Interviewer: How does an antibody grip a helical surface where leucines and a tryptophan lie among acidic side chains? That is the problem posed by our target, a plasmid stabilization system protein from Pseudomonadota.

The target sequence is: MSRVRFTSSAEADLLELWLTIAEENLVAADELLDTIQSTVSLLDSQPEMGRARPELADRLRSIPTRTPYIIFYLPDAGGLLVVRVLHHARDIDAEYFS

The starting antibody Fv is: VH: EVKLEESGGGLVQPGGSMKLSCAASGFPFDTLAMDWVRQSPEKGLEWVAEIKSESKNYAIHYAESVKGRFTVSRDDSKSSVYLQMNSLRAEDTGIYYCSGRYRGYWGQGTLVTVSA VL: QVVLTQSPGIMSASPGEKVTITCSASSSLGSIYWFQQKPGTSPKLWIYSTSFLASGVPARFRGSGSGTSYSLTISRMEAEDAATYYCQQSYGGTITFGGGTKLEIK

Predicted starting complex, target first:
């Protein structure tokens, strides 16, 4: 049984991106989340497939999705911890992970 | 602080009319669709009406149970949404909330009682 | 319009017990949404897009389902989880709610 967990910051990221899109198109908002979740599921089976991001935080890795959003995570014993889900156009620096 | 405050409820006879108001503050009201949702012990939560923002041309939708009897409107300059209720029936009794869709913006509600 | 049927209408659970609340739709949906309401307060978005927890919702909650069959599960009941839970849909062109499930602590 895989153990995928989300930090409170990652949960807030997902809710905010959904709320923003749901104003325009509820179906598109739900589809965006489904796409992100599909990437998380793939990542759960291969947690080392993302790019190491030591410049942002210790042991942090990232993987793009088929959406404008990037998943930031920590590999975990027997699973993974999603720490942020951020739009690729943002100026992403270490403060997002403090 | 986000605040939604409903007013205008009370006791009314079947066939009567009543206008509810909802005053909003603490968020960009004019960018959000606003809903009226009612609640009764018998039916629980029941969506009543939606009025979209200006960017969606103030599009309006009603629950079938109230169509033709209720009119929703908004005044963005006053950050307010209204519900005009006509031809009221006993089954319209309940607590009426105004709501800012899924963002967690709900008022405390105003009680409407339709009774002979 | 899409009718949502919740089951059970009312139930009790002891602390630590697993709880499952169901929501059945009269036609297939792309997703559903759950609200929690405690007496004297307005409803709060609890689970959105079927399986995603709203901000601040404890990890013991889980949403699942597809098509016409959806559920909310609490892995271990806590006293603070006693509330009425409503499912809600917006896929049918109008918004409808389920009839609610009143969950009580024993």
């Amino acid at each position: 049984m895989s153990r995928v967990r989300f930090t409170s910051s990652a949960e807030a990221d997902l809710l905010e991106l959904w709320l923003t899109i749901a104003e325009e198109n509820l179906v598109a908002a739900d589809e965006l989340l489904d796409t992100i979740q599909s990437t998380v599921s793939l990542l759960d089976s291969q947690p080392e497939m993302g790019r190491a991001r030591p410049e942002l935080a210790d042991r942090l890795r990232s993987i793009p999705t088929r959406t404008p959003y990037i998943i930031f995570y920590l590999p975990d014993a027997g699973g993974l911890l999603v720490v942020r889900v951020l739009h690729h156009a943002r100026d992403i620096d270490a403060e997002y992970f403090s | 602080e986000v605040k939604l405050e409903e007013s205008g409820g009370g006791l009314v006879q079947p066939g009567g009319s009543m206008k509810l108001s909802c005053a909003a503050s603490g968020f960009p009201f004019d960018t959000l669709a606003m809903d009226w949702v009612r609640q009764s012990p018998e039916k629980g939560l029941e969506w009543v009406a939606e009025i979209k923002s200006e960017s969606k041309n103030y599009a309006i939708h009603y629950a079938e149970s109230v169509k033709g009897r209720f009119t929703v409107s908004r005044d963005d300059s006053k950050s307010s949404v209204y519900l005009q209720m006509n031809s009221l029936r006993a089954e319209d009794t309940g607590i009426y909330y105004c709501s800012g869709r899924y963002r967690g913006y709900w008022g405390q509600g105003t009680l409407v009682t339709v009774s002979a | 319009q899409v009718v949502l049927t919740q089951s059970p209408g009312i139930m009790s659970a002891s602390p630590g017990e697993k709880v499952t609340i169901t929501c059945s739709a009269s036609s297939s949906l792309g997703s559903i949404y759950w609200f929690q309401q405690k007496p004297g307060t307005s409803p709060k978005l609890w689970i959105y897009s079927t399986s995603f927890l709203a901000s601040g919702v404890p990890a013991r909650f889980r949403g699942s389902g597809s098509g016409t069959s959806y559920s909310l599960t609490i892995s271990r009941m806590e006293a603070e989880d006693a509330a009425t839970y409503y499912c809600q849909q917006s896929y049918g062109g109008t918004i409808t709610f389920g009839g609610g499930t009143k969950l009580e602590i024993k």

Designer: It has to cover the greasy patches while accommodating the charges beside them. At the start, light chain aromatics lie against target L14, L15, W18 and L33, while the heavy chain forms salt bridges to target E16 and E24. Numbering runs sequentially along each chain, without an antibody scheme. Every structure and binding outcome here is predicted, and none is measured. Each candidate is compared with its parent, the best design so far.

Interviewer: What happens with light G30R+S90A, in CDR-L1 and CDR-L3?

Designer: Predicted binding is improved, and this becomes the parent. Light G30 has no lasting contact, whereas arginine lies against target D30 and E31 and forms a salt bridge with D34. Light 90 only grazes target L26 either way. Heavy K52 also gains a hydrogen bond to the target E23 backbone. Charge pairing is a plausible cause, but the mutations arrive together, so neither can take sole credit.

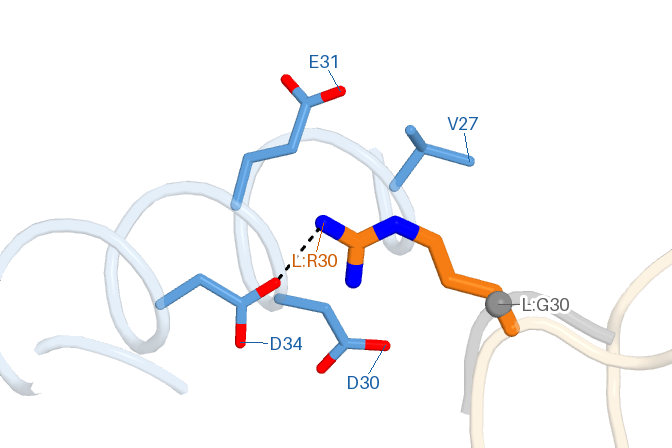
Light G30R beside target V27, D30, E31 and D34, with the old side chain gray, the new one orange and target residues blue. In every panel, a dashed line is a polar contact in that particular model; a bond that most other predictions lack is treated as absent in the text.

Interviewer: And heavy Y102R, in CDR-H3?

Designer: It scores below the parent, so tyrosine stays. The position trades packing against target W18 for A22. Heavy K56 gains a salt bridge to target E24, but heavy A33 and K52 lose hold of target E23, and light Y33 loses its hydrogen bond to target D30. Those losses may outweigh the gain.

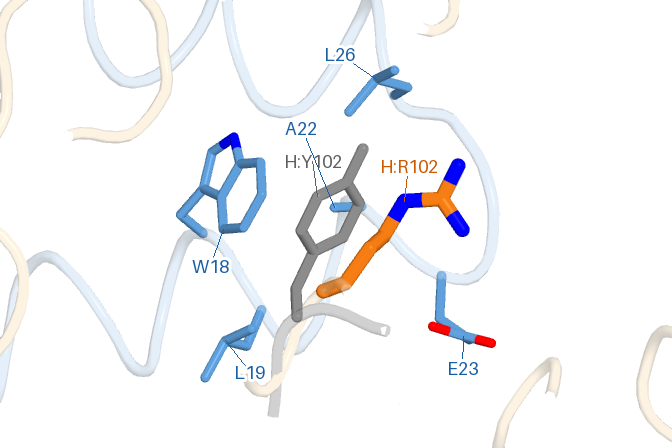
Heavy Y102R with target W18, L19, A22, E23 and L26.

Interviewer: What does light R30F do?

Designer: The modelled interaction gets weaker, and arginine is retained. Phenylalanine still rests on target D30 and E31 but cannot form the salt bridge to D34, which suggests that charge matters here. Heavy A33 and K52 again release target E23, while heavy K56 pairs with target E24.

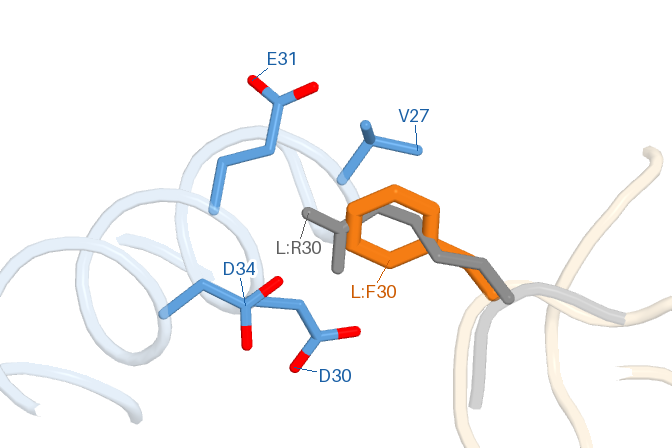
Light R30F near target V27, D30, E31 and D34.

Interviewer: How about heavy G104F, in CDR-H3?

Designer: It is computed to be favorable and is carried forward. Where glycine makes no persistent contact, the ring covers target L15 and L19, a natural hydrophobic match. Heavy R101 takes over the salt bridge to target E16 from heavy R103, and also touches target L19 and hydrogen bonds to T20. Heavy A33 and K52 lose their contacts with target E23. The benefit may come from both the ring and the rearranged loop contacts.

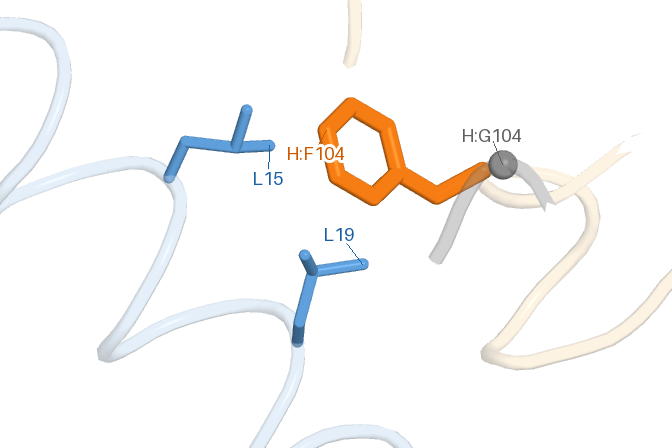
Heavy G104F with target L15 and L19.

Interviewer: What comes of heavy K56Y, in CDR-H2?

Designer: Predicted binding is reduced, so the parent stands. Lysine forms a salt bridge with target E24 and hydrogen bonds to its backbone, while tyrosine preserves only the packing there. Heavy A33 regains contact with target E23, apparently too little to replace those polar interactions.

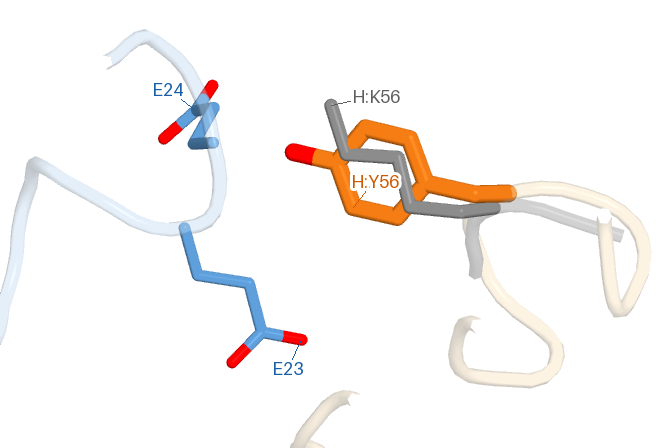
Heavy K56Y beside target E23 and E24.

Interviewer: And light S31F, in CDR-L1?

Designer: It scores about level with the parent and is not adopted. Serine's hydrogen bond to target D30 gives way to a ring lying across D30, E31 and D34. The broader packing may roughly repay the lost bond.

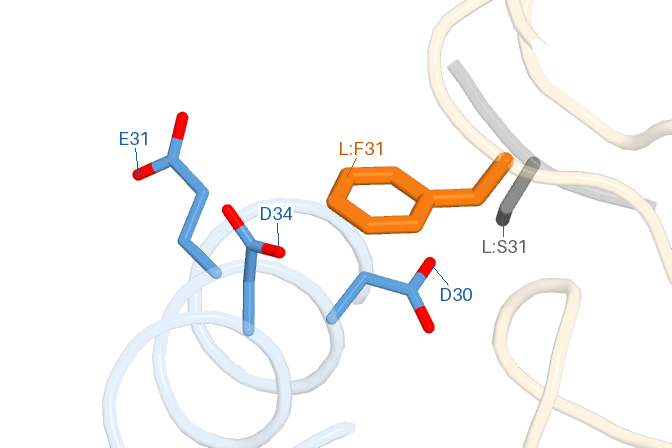
Light S31F with target D30, E31 and D34.

Interviewer: What about light S51T, in CDR-L2?

Designer: Predicted binding is essentially unchanged, and serine remains. Neither residue engages the target consistently, so the added methyl group has no evident job.

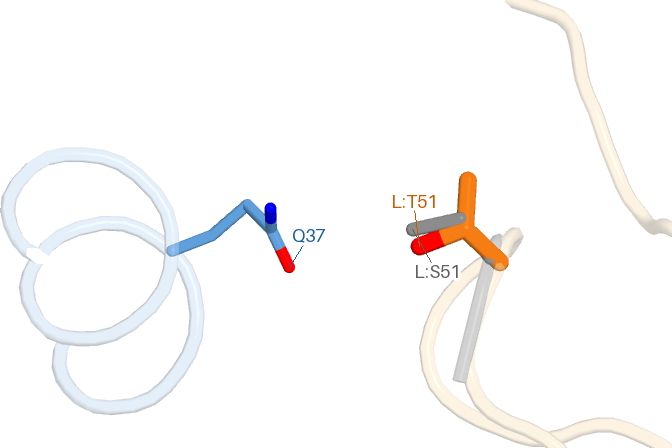
Light S51T shown with target Q37.

Interviewer: How does heavy F104P fare?

Designer: The modelled interaction gets much weaker, so phenylalanine stays. Proline gives up target L15 and only brushes L19, and heavy R101 loses its contacts with target E16, L19 and T20. Proline restricts the backbone and lacks an amide hydrogen, so it may distort the loop as well as uncover the leucines.

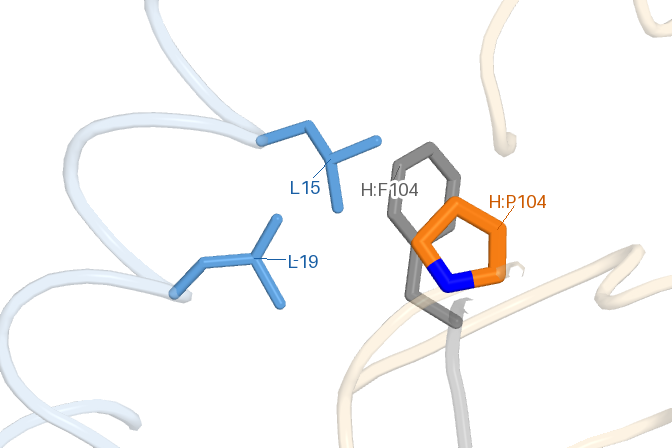
Heavy F104P near target L15 and L19.

Interviewer: What of heavy F104Y + light Y91H, in CDR-H3 and CDR-L3?

Designer: The pair is computed to be about neutral and is not kept. Heavy Y104 still covers target L15 and L19. Light H91, like tyrosine, sits against target L26 and V27 and hydrogen bonds to D30. Both rings seem adequate substitutes, although light R30 loses a salt bridge to target E31 and light Y48 a hydrogen bond to the target L14 backbone.

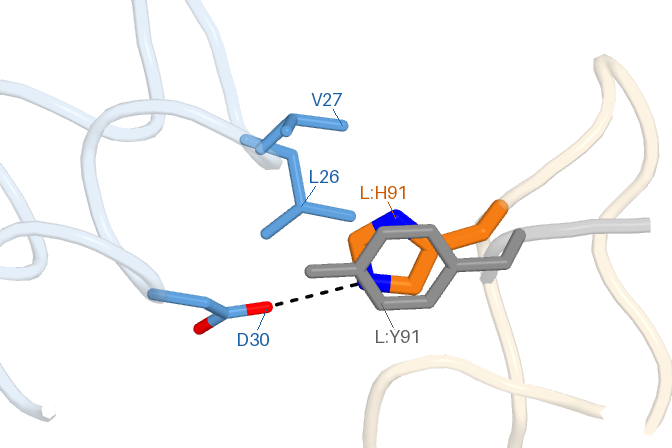
Light Y91H with target L26, V27 and D30.

Interviewer: What does light R30F do in the current parent?

Designer: Predicted binding is greatly reduced, and arginine stays. Here arginine touches target V27 and forms a salt bridge with E31, whereas phenylalanine merely rests against D30 and E31. Hydrogen bonds also disappear from light S31 to target D30 and from light Y48 to the target L14 backbone. An uncharged ring again appears a poor replacement beside these acids.

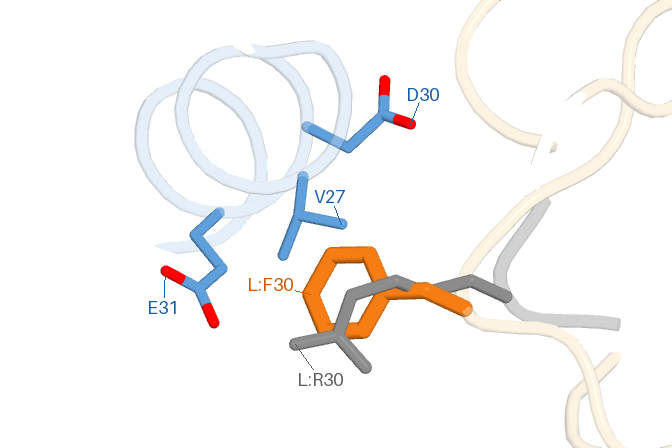
Light R30F beside target V27, D30 and E31.

Interviewer: And heavy Y102R in the current parent?

Designer: This time it scores above the parent and replaces it. Tyrosine lies against target W18, A22, E23 and L26. Arginine keeps A22 and L26 and adds a hydrogen bond to the A22 backbone, while light Y48 loses its bond to the target L14 backbone. Only heavy G104F separates this background from the earlier one, so F104 may arrange the loop in a way that suits arginine. A mutation's value can depend on its neighbors.

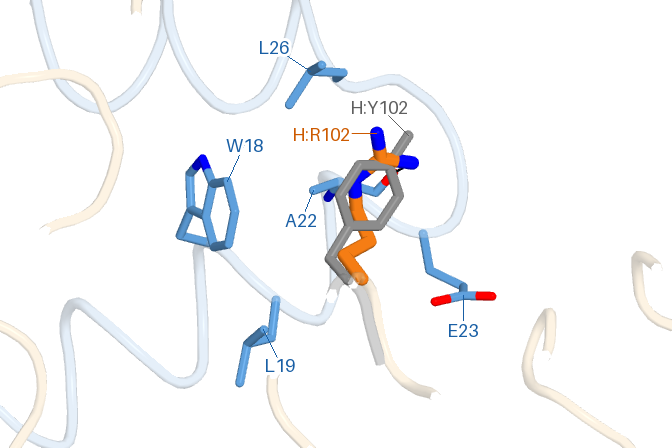
Heavy Y102R among target W18, L19, A22, E23 and L26.

Interviewer: How about heavy T31R + light F52L, in CDR-H1 and CDR-L2?

Designer: Together they are computed to be unfavorable and are dropped. Heavy 31 scarcely reaches target E23 with either side chain. At light 52, leucine keeps target L33 and Q37 but loses L14, although light Y48 recovers its bond to that residue's backbone. Reduced hydrophobic coverage could be responsible, but the mutations are not separated.

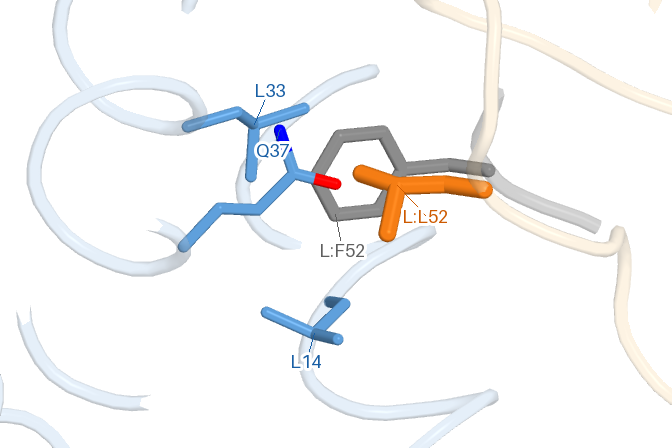
Light F52L with target L14, L33 and Q37.

Interviewer: What happens with heavy F104H?

Designer: The modelled interaction holds about steady, and the parent keeps phenylalanine. Histidine retains target L19 but not L15, and light Y48 regains its hydrogen bond to the target L14 backbone. A flat ring over target L19 may be the main requirement.

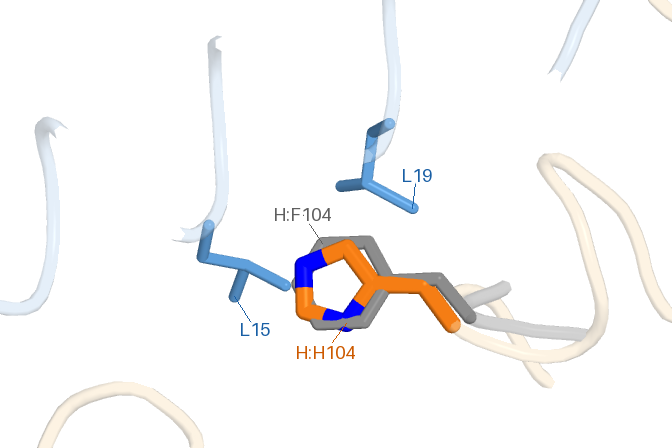
Heavy F104H beside target L15 and L19.

Interviewer: And light Y48K, in the framework?

Designer: It scores far below the parent and is discarded. Tyrosine nestles against target L15, W18 and L33 and hydrogen bonds to the L15 backbone. With lysine, the prediction settles on no reliable arrangement, so new contacts cannot be described. Putting a charge in that hydrophobic patch is probably costly.

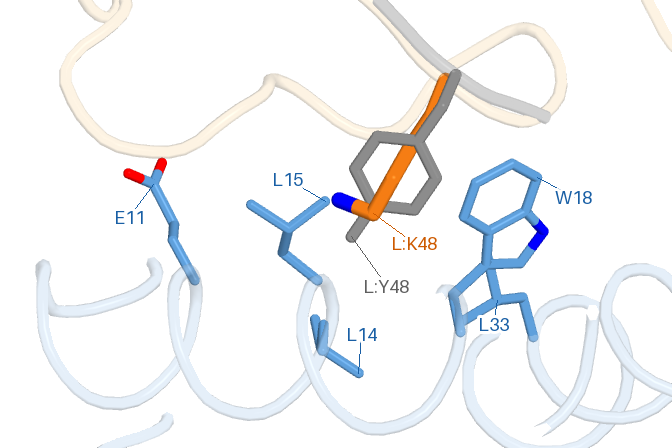
Light Y48K with target E11, L14, L15, W18 and L33.

Interviewer: What does light Y91F do?

Designer: Predicted binding is about unchanged, and tyrosine remains. Removing the hydroxyl sacrifices the hydrogen bond and packing with target D30, but the ring still covers L26 and V27. That bond looks dispensable, perhaps because other light chain hydroxyls also serve target D30.

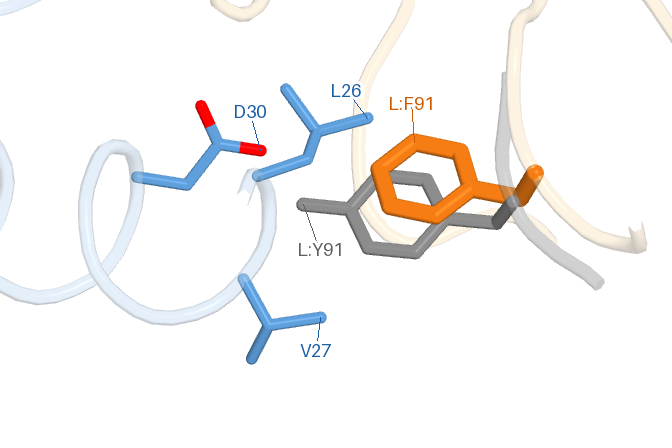
Light Y91F near target L26, V27 and D30.

Interviewer: How does heavy R102P fare?

Designer: It is computed to be strongly unfavorable, so arginine stays. Proline touches target L19, A22 and E23 but loses L26 and the hydrogen bond to the A22 backbone. Heavy K56 and R101 lose their salt bridges to target E24 and E16, and heavy L32 leaves target E23. New packing by heavy R103 on target L19 and light Y33 on target L26 evidently fails to compensate. Such widespread changes suggest a reshaped loop.

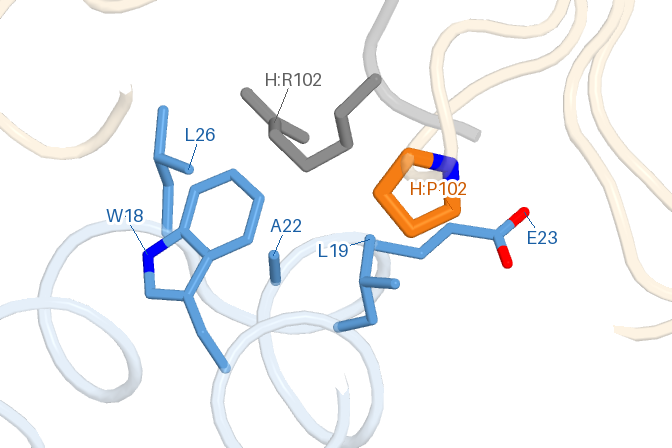
Heavy R102P with target W18, L19, A22, E23 and L26.

Interviewer: Which design comes out best overall?

Designer: The one carrying light G30R+S90A and heavy Y102R+G104F. It scores far above the start, and its interface is predicted with confidence.

Its sequence is: VH: EVKLEESGGGLVQPGGSMKLSCAASGFPFDTLAMDWVRQSPEKGLEWVAEIKSESKNYAIHYAESVKGRFTVSRDDSKSSVYLQMNSLRAEDTGIYYCSGRRRFYWGQGTLVTVSA VL: QVVLTQSPGIMSASPGEKVTITCSASSSLRSIYWFQQKPGTSPKLWIYSTSFLASGVPARFRGSGSGTSYSLTISRMEAEDAATYYCQQAYGGTITFGGGTKLEIK

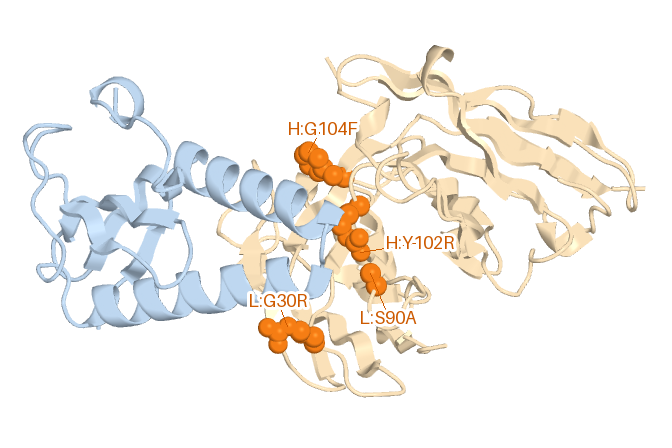
The whole final complex, with the target pale blue, the binder pale orange and side chains that differ from the start as orange spheres.

Interviewer: So what does this target want from a binder?

Designer: The predictions favor rings over its hydrophobic patches: light Y48 on target L15, W18 and L33, light F52 on target L14 and L33, and light Y33 on target W18. Heavy 104, over target L19, and light 91, over target L26 and V27, appear to accept phenylalanine, tyrosine or histidine, though heavy Y104 and light H91 are seen only together.

They also favor positive charges facing the acids, with light R30 at target E31 and D34, heavy K56 at target E24, and heavy R101 at target E16. Hydroxyls from light S31, Y33, S49 and Y91 surround target D30, though the one at light 31 or 91 can be spared. Arginine at heavy 102, reaching the target A22 backbone, is favored only in the background carrying heavy F104.

They argue against proline at heavy 102 or 104, lysine at light 48, and aromatic rings in place of the charges at light 30 and heavy 56.